Student: The target is a bacterial reductase-dehydrogenase, with the sequence MCFNKSVILNNGEKIPQIQLGTWLINNDEVNKVVRQAVNIGYRGFDTAKDYGNESGVGKGIWNSDIERSDIFLTTKLPTAVKDYEGTKKAIDAALDKFGLEYIDLLLIHSPQPWIEVNRTNDRHFKGNLENWRAMEEAVKAGKVRSIGVSNFLQEDIENIVNNGTITPAVNQIEVHIGKVPVELMDYCKKLGIKIEAYSPLSHGKLLNDDQIIAYAKKYNVTPAQLMLAFDMQLGCIVIPKSDNVTEMKENLNINFKISDEDIAKLIKIKE

The starting minibinder is MSETLKVKFMKQIFRNKADEFPDVSKKKLKKLVKKYADEVDKIIDDDTPDMQIQLMMVELGTGYLEEEQANN

In silico complex, binder last:
């Protein structure tokens, strides 16, 4: 079994640095995928209300022969819900769907509803604060251990930090070789906000890139392993998606270090 | 969106929504998934990420299905 590193969040909670992403894994299949991942050594799982597979993930955890306290479960609010009462209901509904007493990490999935992202100027500052207020109360009630955000820009984070009482534990954003939002990541780091990198393998687009292949060969690893190690060495938590045992094992097996010189070169690659 | 991607997302959403809305017939669900896939296809552009496209379809589809259950 591969030993995974944990990262310490700004509230003292531990989070596995490599977790399984579940986007596009069907609800009726994800139970098996989670159980396979636990058997391989995964202890962190990332889902969302809008993925439609929360109940299957919960079944996978519940049916795994491992203590609940050894599992780190992340889910995300539906982005169409931007009010305090709706958020309270969504949190309770998530717990019911999982069949669990608590969630390890709950995220605002996006500052804007999906149909508005990059299509309107409304940042929903008031609605995001209504989300956050309910999430803070859920932490106090023991329903959620940590709270954070996803797809938040600096101004969206400033809204939360200036007007809420809990600083987000993470900002989950797209990070990979070819797309490294250095300024936003630096802003988050200064505030103690960890980066969770989604799509760390760029949906496979860069796995056949000549530069990526050359660097992977230099370190005697696969392109996927190189890309994951890159994000991890930038300080990110990574959530690669996989429904395949071979990929799950490969993605968990990160036992090498990229030189600081090569990290600096890899950051400059543009997609 | 490409027809391959559109079919992939429609299948995924159909399977997940069938479990979530068991009182909606499979025939009706199939028509609704196609309807909101077509609606999303009309408003996206070449720069809209695949993940956002799928999530837009989920967001619109959930609204329609909730209204359908409430009215039946």
């Amino acid at each position: 079994m591969c030993f995974n590193k944990s990262v310490i969040l700004n509230n003292g909670e531990k989070i596995p640095q490599i977790q399984l992403g579940t986007w596009l894994i069907n609800n009726d299949e994800v139970n098996k995928v989670v159980r396979q991942a636990v058997n391989i050594g995964y202890r962190g799982f990332d889902t969302a209300k809008d993925y439609g597979n929360e109940s299957g993930v919960g079944k996978g955890i519940w049916n795994s022969d491992i203590e609940r306290s050894d599992i780190f479960l992340t889910t995300k609010l539906p982005t169409a819900v931007k009010d305090y009462e709706g958020t309270k209901k969504a949190i309770d509904a998530a717990l019911d769907k999982f069949g669990l007493e608590y969630i390890d990490l709950l995220l605002i999935h996006s500052p804007q509803p999906w149909i508005e992202v990059n299509r309107t100027n409304d940042r929903h500052f008031k609605g995001n604060l209504e989300n956050w207020r309910a999430m803070e109360e859920a932490v106090k009630a023991g329903k959620v251990r940590s709270i954070g955000v996803s797809n938040f820009l600096q101004e969206d984070i400033e809204n939360i930090v200036n007007n809420g009482t809990i600083t987000p534990a993470v900002n989950q954003i797209e990070v990979h070789i070819g797309k490294v939002p250095v300024e936003l990541m630096d802003y988050c780091k200064k505030l103690g906000i960890k980066i969770e990198a989604y799509s760390p393998l760029s949906h496979g687009k860069l796995l056949n890139d000549d530069q990526i292949i050359a660097y992977a060969k230099k370190y005697n690893v696969t392109p996927a392993q190189l890309m994951l190690a890159f994000d991890m060495q930038l300080g990110c938590i990574v959530i690669p998606k996989s429904d395949n045992v071979t990929e799950m094992k490969e993605n968990l097996n990160i036992n090498f270090k990229i030189s600081d010189e090569d990290i600096a070169k890899l950051i400059k690659i543009k997609e | 969106m490409s027809e391959t991607l559109k079919v992939k997302f429609m299948k995924q959403i159909f399977r997940n929504k069938a479990d979530e809305f068991p009182d909606v017939s499979k025939k009706k669900l199939k028509k609704l998934v196609k309807k909101y896939a077509d609606e999303v296809d009309k408003i996206i552009d070449d720069d809209t990420p695949d993940m956002q496209i799928q999530l837009m379809m989920v967001e619109l589809g959930t609204g329609y299905l909730e209204e359908e259950q409430a009215n039946n």

Tutor: All structures and binding changes here are computed predictions, not experimental observations.

Student: What happens with E20→Q, Q54→H and L55→F in the binder?

Tutor: This mutant ranks better and becomes the baseline. In the binder's third helix, F55 keeps leucine's contacts with target D50 and W114 and adds W23, Y51 and H109, plausibly because a ring suits these aromatic neighbors. H54 retains the hydrogen bond to target W23 and now also lies against it. Q20 gives up salt bridges to target K49 and K97. No mutation can be credited separately.

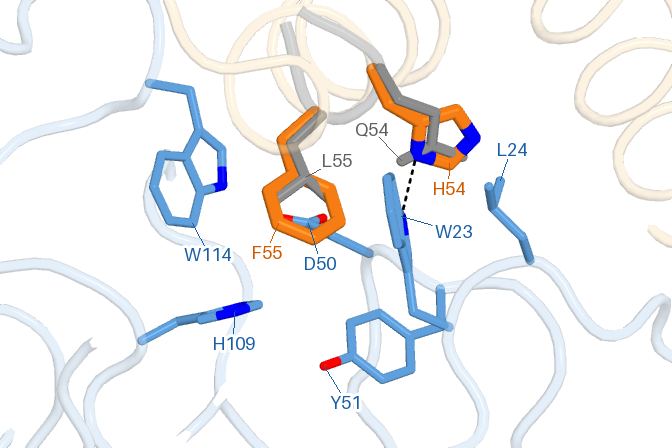
L55→F and Q54→H near target W23, Y51, H109 and W114, with old side chains gray, new ones orange and target residues blue. The close-ups each come from a single predicted structure, whose polar contacts are dashed; a bond that most other predictions lack is treated as absent in the text.

Student: What about R15→T with M56→V?

Tutor: It scores below the baseline. R15, in the binder's first helix, forms salt bridges with target D28 and E29, which short, uncharged threonine cannot replace. V56 still meets target W114 and I115, so the lost charge is the more visible explanation.

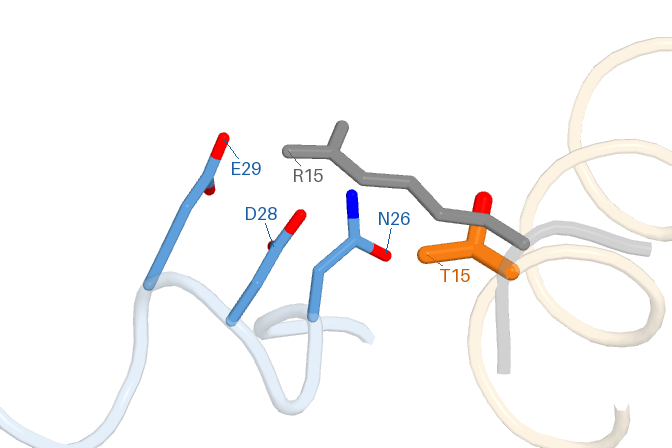
R15→T beside target N26, D28 and E29.

Student: And Q20→A, M56→Y and E59→D?

Tutor: A large predicted loss. Binder E59 hydrogen-bonds to target T79 and the backbone of A80 and W114. Aspartate keeps the charge but only rests against W114, suggesting that reach matters. Y56 adds a bond to the backbone of target V117, while A20 gives up only a faint contact.

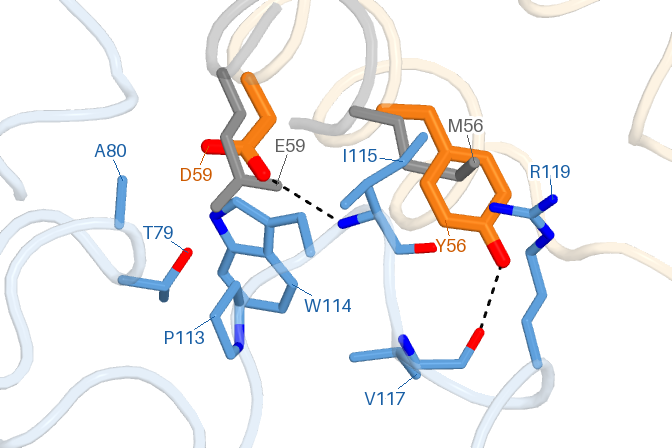
E59→D and M56→Y near target T79, A80, W114 and V117.

Student: How do F9→M, D50→A and E59→F fare?

Tutor: They rank far worse. F59 touches target D50 and W114 but cannot make glutamate's hydrogen bonds. M9 keeps target W23 and loses L24, while the binder's A50 reaches target H203. The whole binder also shifts, making blame hard to assign.

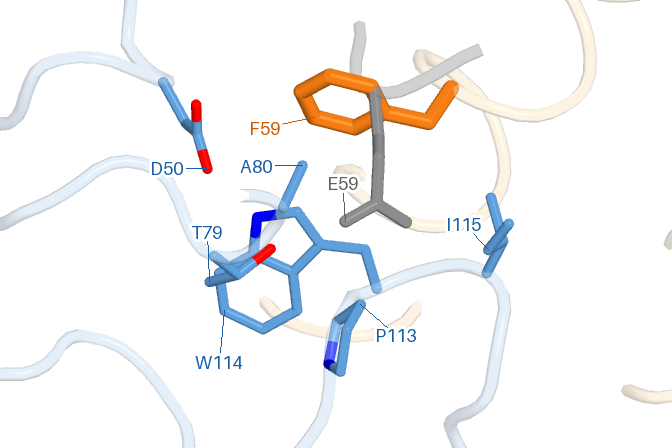
E59→F among target D50, T79, A80 and W114.

Student: Suppose we take R15→N, H54→Y and M56→L.

Tutor: That is predicted to be deleterious. N15 loses the salt bridges to target D28 and E29. Y54 still lies against target W23 and L24, but without histidine's hydrogen bond, and L56 keeps methionine's partners. Either polar loss could contribute.

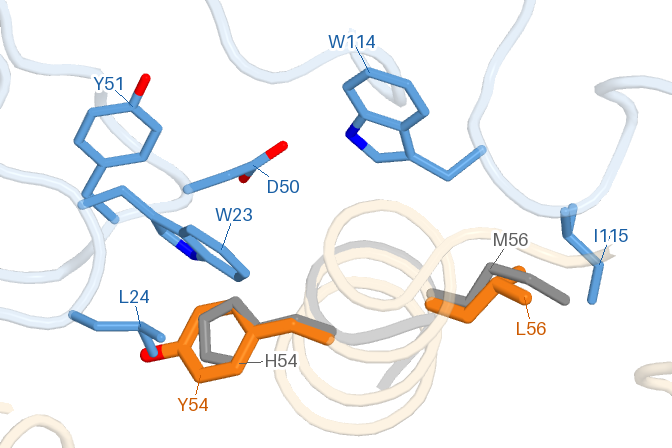
H54→Y and M56→L near target W23, L24, W114 and I115.

Student: What do K8→P, F9→H and D50→E do?

Tutor: The mutant ranks worse. Binder F9 covers target W23 and L24, whereas the more polar histidine holds only L24. P8 and E50 lose faint contacts, and proline may also strain the first helix.

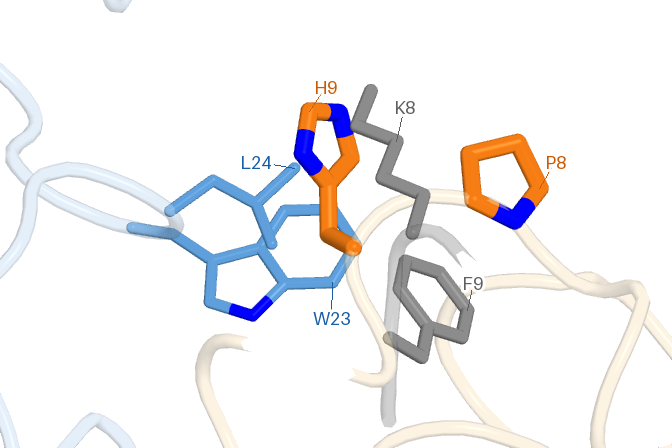
F9→H and K8→P beside target W23 and L24.

Student: And I43→F, D50→F and H54→F?

Tutor: These are computed to be unfavorable. F54 stays against target W23 and L24 but cannot hydrogen-bond to W23. Binder F50 gains contact with that tryptophan, while F9 loses it. In the second helix, F43 keeps the backbone bond to target R119 without isoleucine's packing.

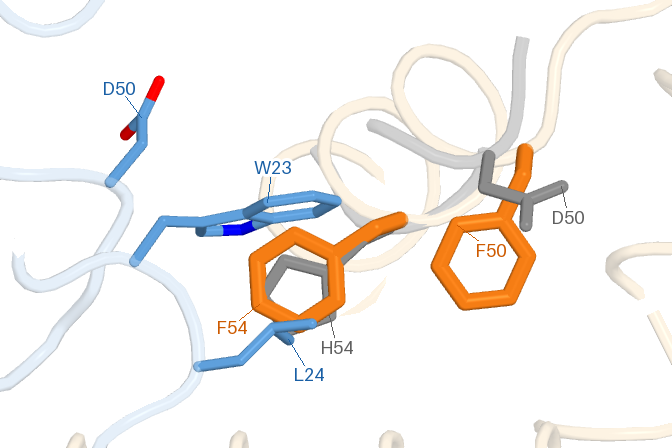
H54→F and D50→F near target W23 and L24.

Student: What about Q12→N with T62→V?

Tutor: A predicted gain, and both mutations join the baseline. N12 stays against target L24 and makes a hydrogen bond to N26 that glutamine lacks in the previous baseline, so the shorter amide may fit better. Neither residue at binder position 62 has a lasting target contact here, so the contacts cannot explain any contribution from it.

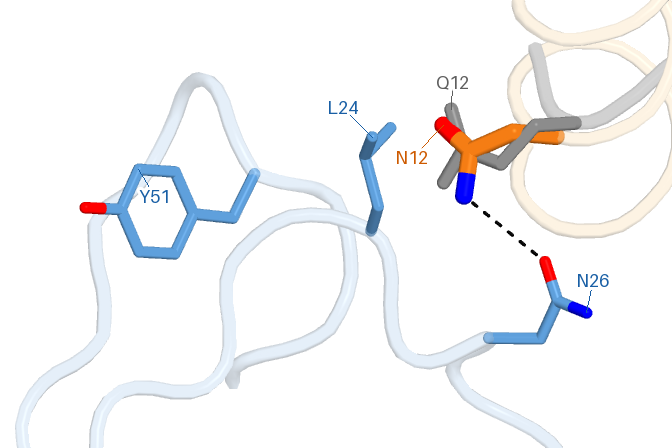
Q12→N beside target L24 and N26.

Student: How does F9→I with M56→K compare?

Tutor: It scores far below the baseline. I9 loses target W23 and only grazes L24. K56 bonds to the backbone of target W114 and V117, but loses I115 and puts a charge beside a hydrophobic patch. Binder N12, R15 and N16 also lose contacts, suggesting a looser first helix.

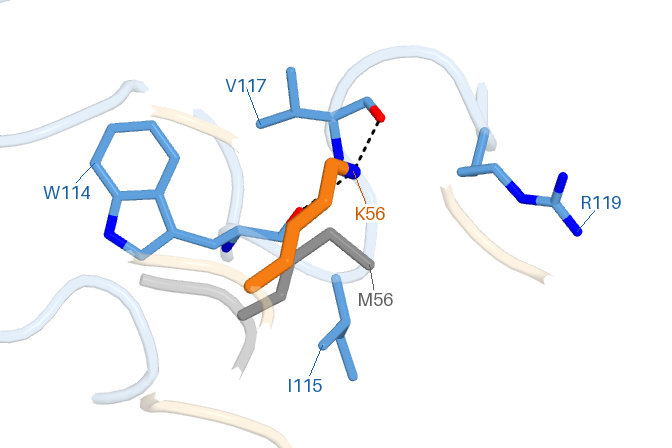
M56→K near target W114, I115 and V117.

Student: And I43→V with L60→Y?

Tutor: The pair is predicted to be neutral, so the baseline stays. V43 loses target I115 but retains its packing and backbone bond with R119. Binder position 60 makes no persistent contact before or after.

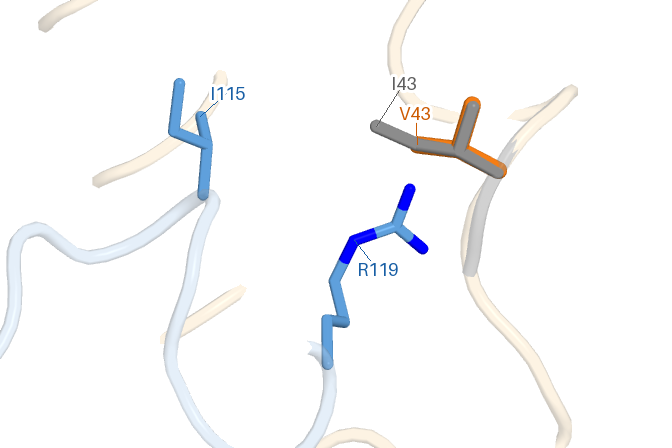
I43→V beside target I115 and R119.

Student: What comes of R15→Y and F55→Y?

Tutor: They rank worse. Y15 forfeits the salt bridges to target D28 and E29. Y55 keeps the aromatic partners but loses target D50, and binder K17 now sits near the like-charged target K49. The hydroxyl at 55 is therefore not necessarily responsible.

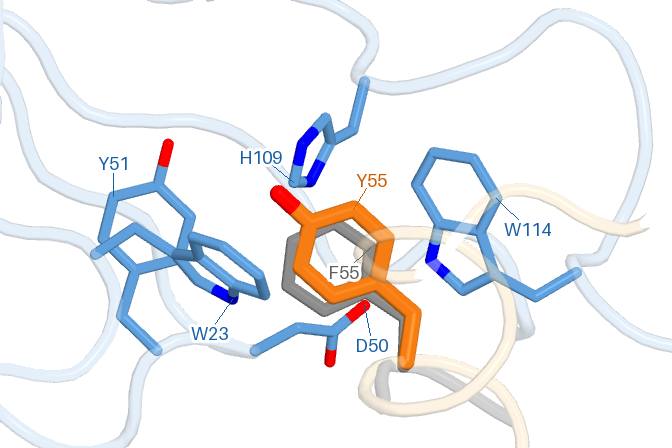
F55→Y among target W23, D50, Y51, H109 and W114.

Student: What about N16→H, F55→N and E59→I?

Tutor: The predicted loss is large. The binder cannot be placed reliably, so its new contacts are unknown. The mutations remove the amide that bonds to the backbone of target N27 and Y51, the ring in the aromatic pocket, and the glutamate against target W114, perhaps too many anchors at once.

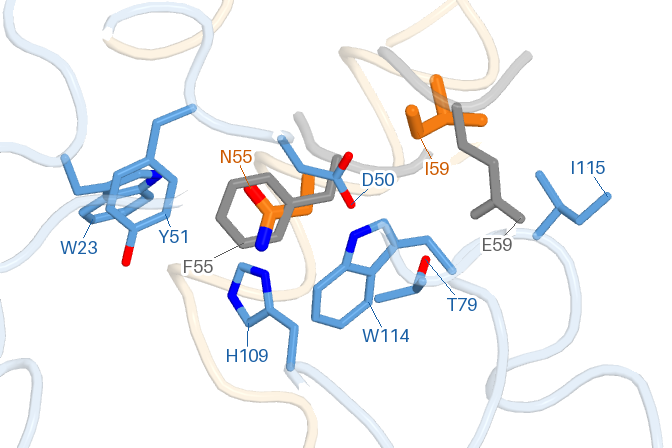
F55→N and E59→I near target W23, Y51, T79 and W114.

Student: And K17→A, Q20→E and Q52→L?

Tutor: This is predicted to be beneficial and becomes the baseline. E20 restores the salt bridges to target K49 and K97. L52 trades bonds to the backbone of target W114 and V117 for hydrophobic contact with both. A17 has no target partner, though removing a positive charge may help near those lysines. Binder D19 also gains a hydrogen bond to target N27, and E66 a salt bridge to K49. The credit cannot be divided.

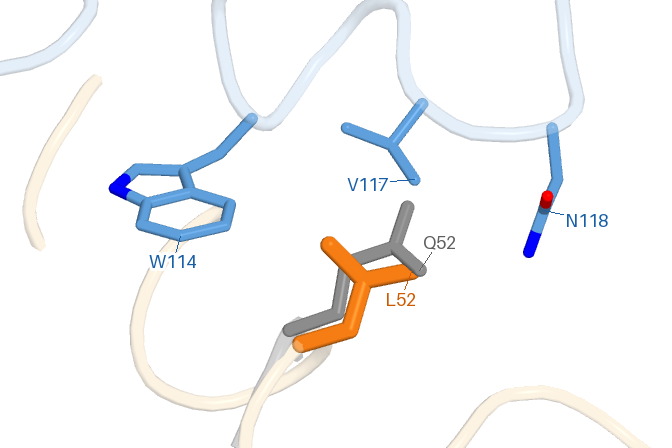
Q52→L beside target W114 and V117.

Student: How about R15→I, E59→I and V62→T?

Tutor: That mutant scores below the baseline. I15 touches target N26 and D28 but forms no salt bridges. I59 keeps only target W114, losing the hydrogen bonds to T79 and the nearby backbone. T62 drops a faint contact with target K49. The lost polar interactions are the likely cost.

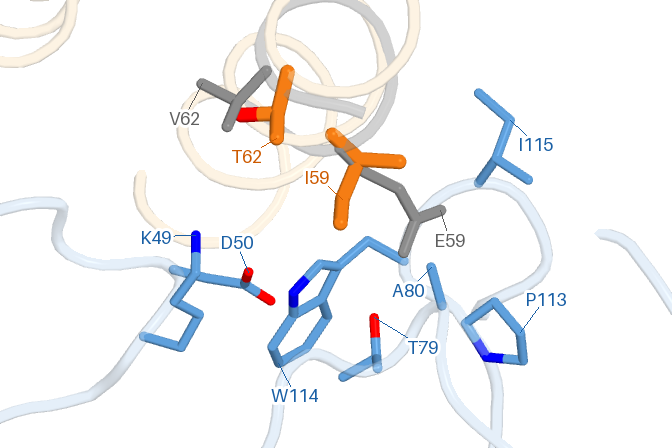
E59→I and V62→T near target K49, T79 and W114.

Student: And K8→R, N16→L and M56→Y?

Tutor: They rank far worse. L16 still touches target G52, but its side chain cannot bond to the backbone of N27 and Y51. R8 approaches the like-charged target K241. Y56 again bonds to the backbone of target V117, yet binder L52 loses W114, possibly through crowding.

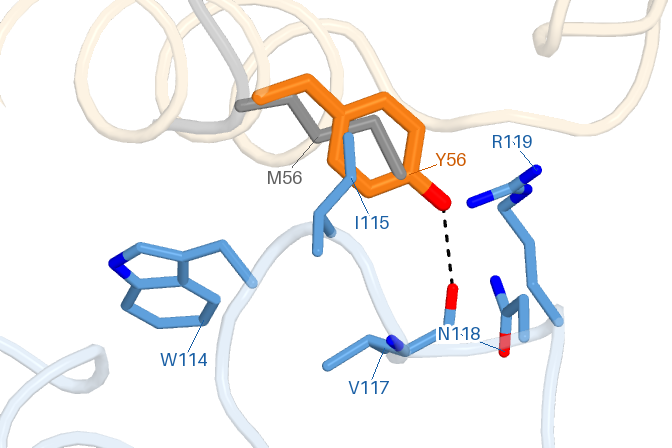
M56→Y near target W114, I115 and V117.

Student: Which design is best overall?

Tutor: The one carrying Q12→N, K17→A, Q52→L, Q54→H, L55→F and T62→V, with E20 restored. It ranks far better than the start, with a confidently predicted interface. Its sequence is MSETLKVKFMKNIFRNAADEFPDVSKKKLKKLVKKYADEVDKIIDDDTPDMLIHFMMVELGVGYLEEEQANN

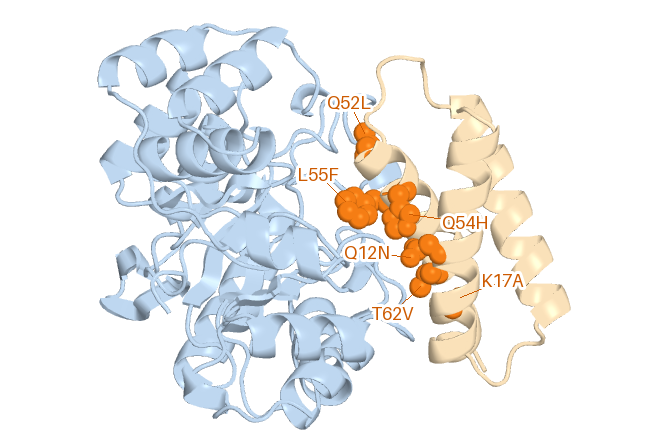
The final complex, with the target pale blue, the binder pale orange and side chains that differ from the start as orange spheres.

Student: What does this target want from a binder?

Tutor: The predictions favor an aromatic and hydrophobic center: binder F55 among target W23, Y51, H109 and W114, with F9 and hydrogen-bonding H54 at target W23 and L24. Binder M51 also meets target W23, while L52 and M56 cover the target's W114 loop.

Around that center, they favor polar side chains of suitable length and charge. Binder N12 bonds to target N26, N16 to the target backbone, and E59 to target T79 and the backbone nearby. Binder R15 pairs with target D28 and E29. Binder E20 pairs with target K49 and K97, although an improved mutant also carries glutamine there.

Avoid removing the charge at binder position 15, shortening E59 or making it hydrophobic, and losing the hydrogen bonds of N16 or H54. Every mutant replacing F9 or M56 also ranks lower, whereas I43→V with L60→Y appears tolerated. Since mutations always come in groups, each of these preferences remains an inference.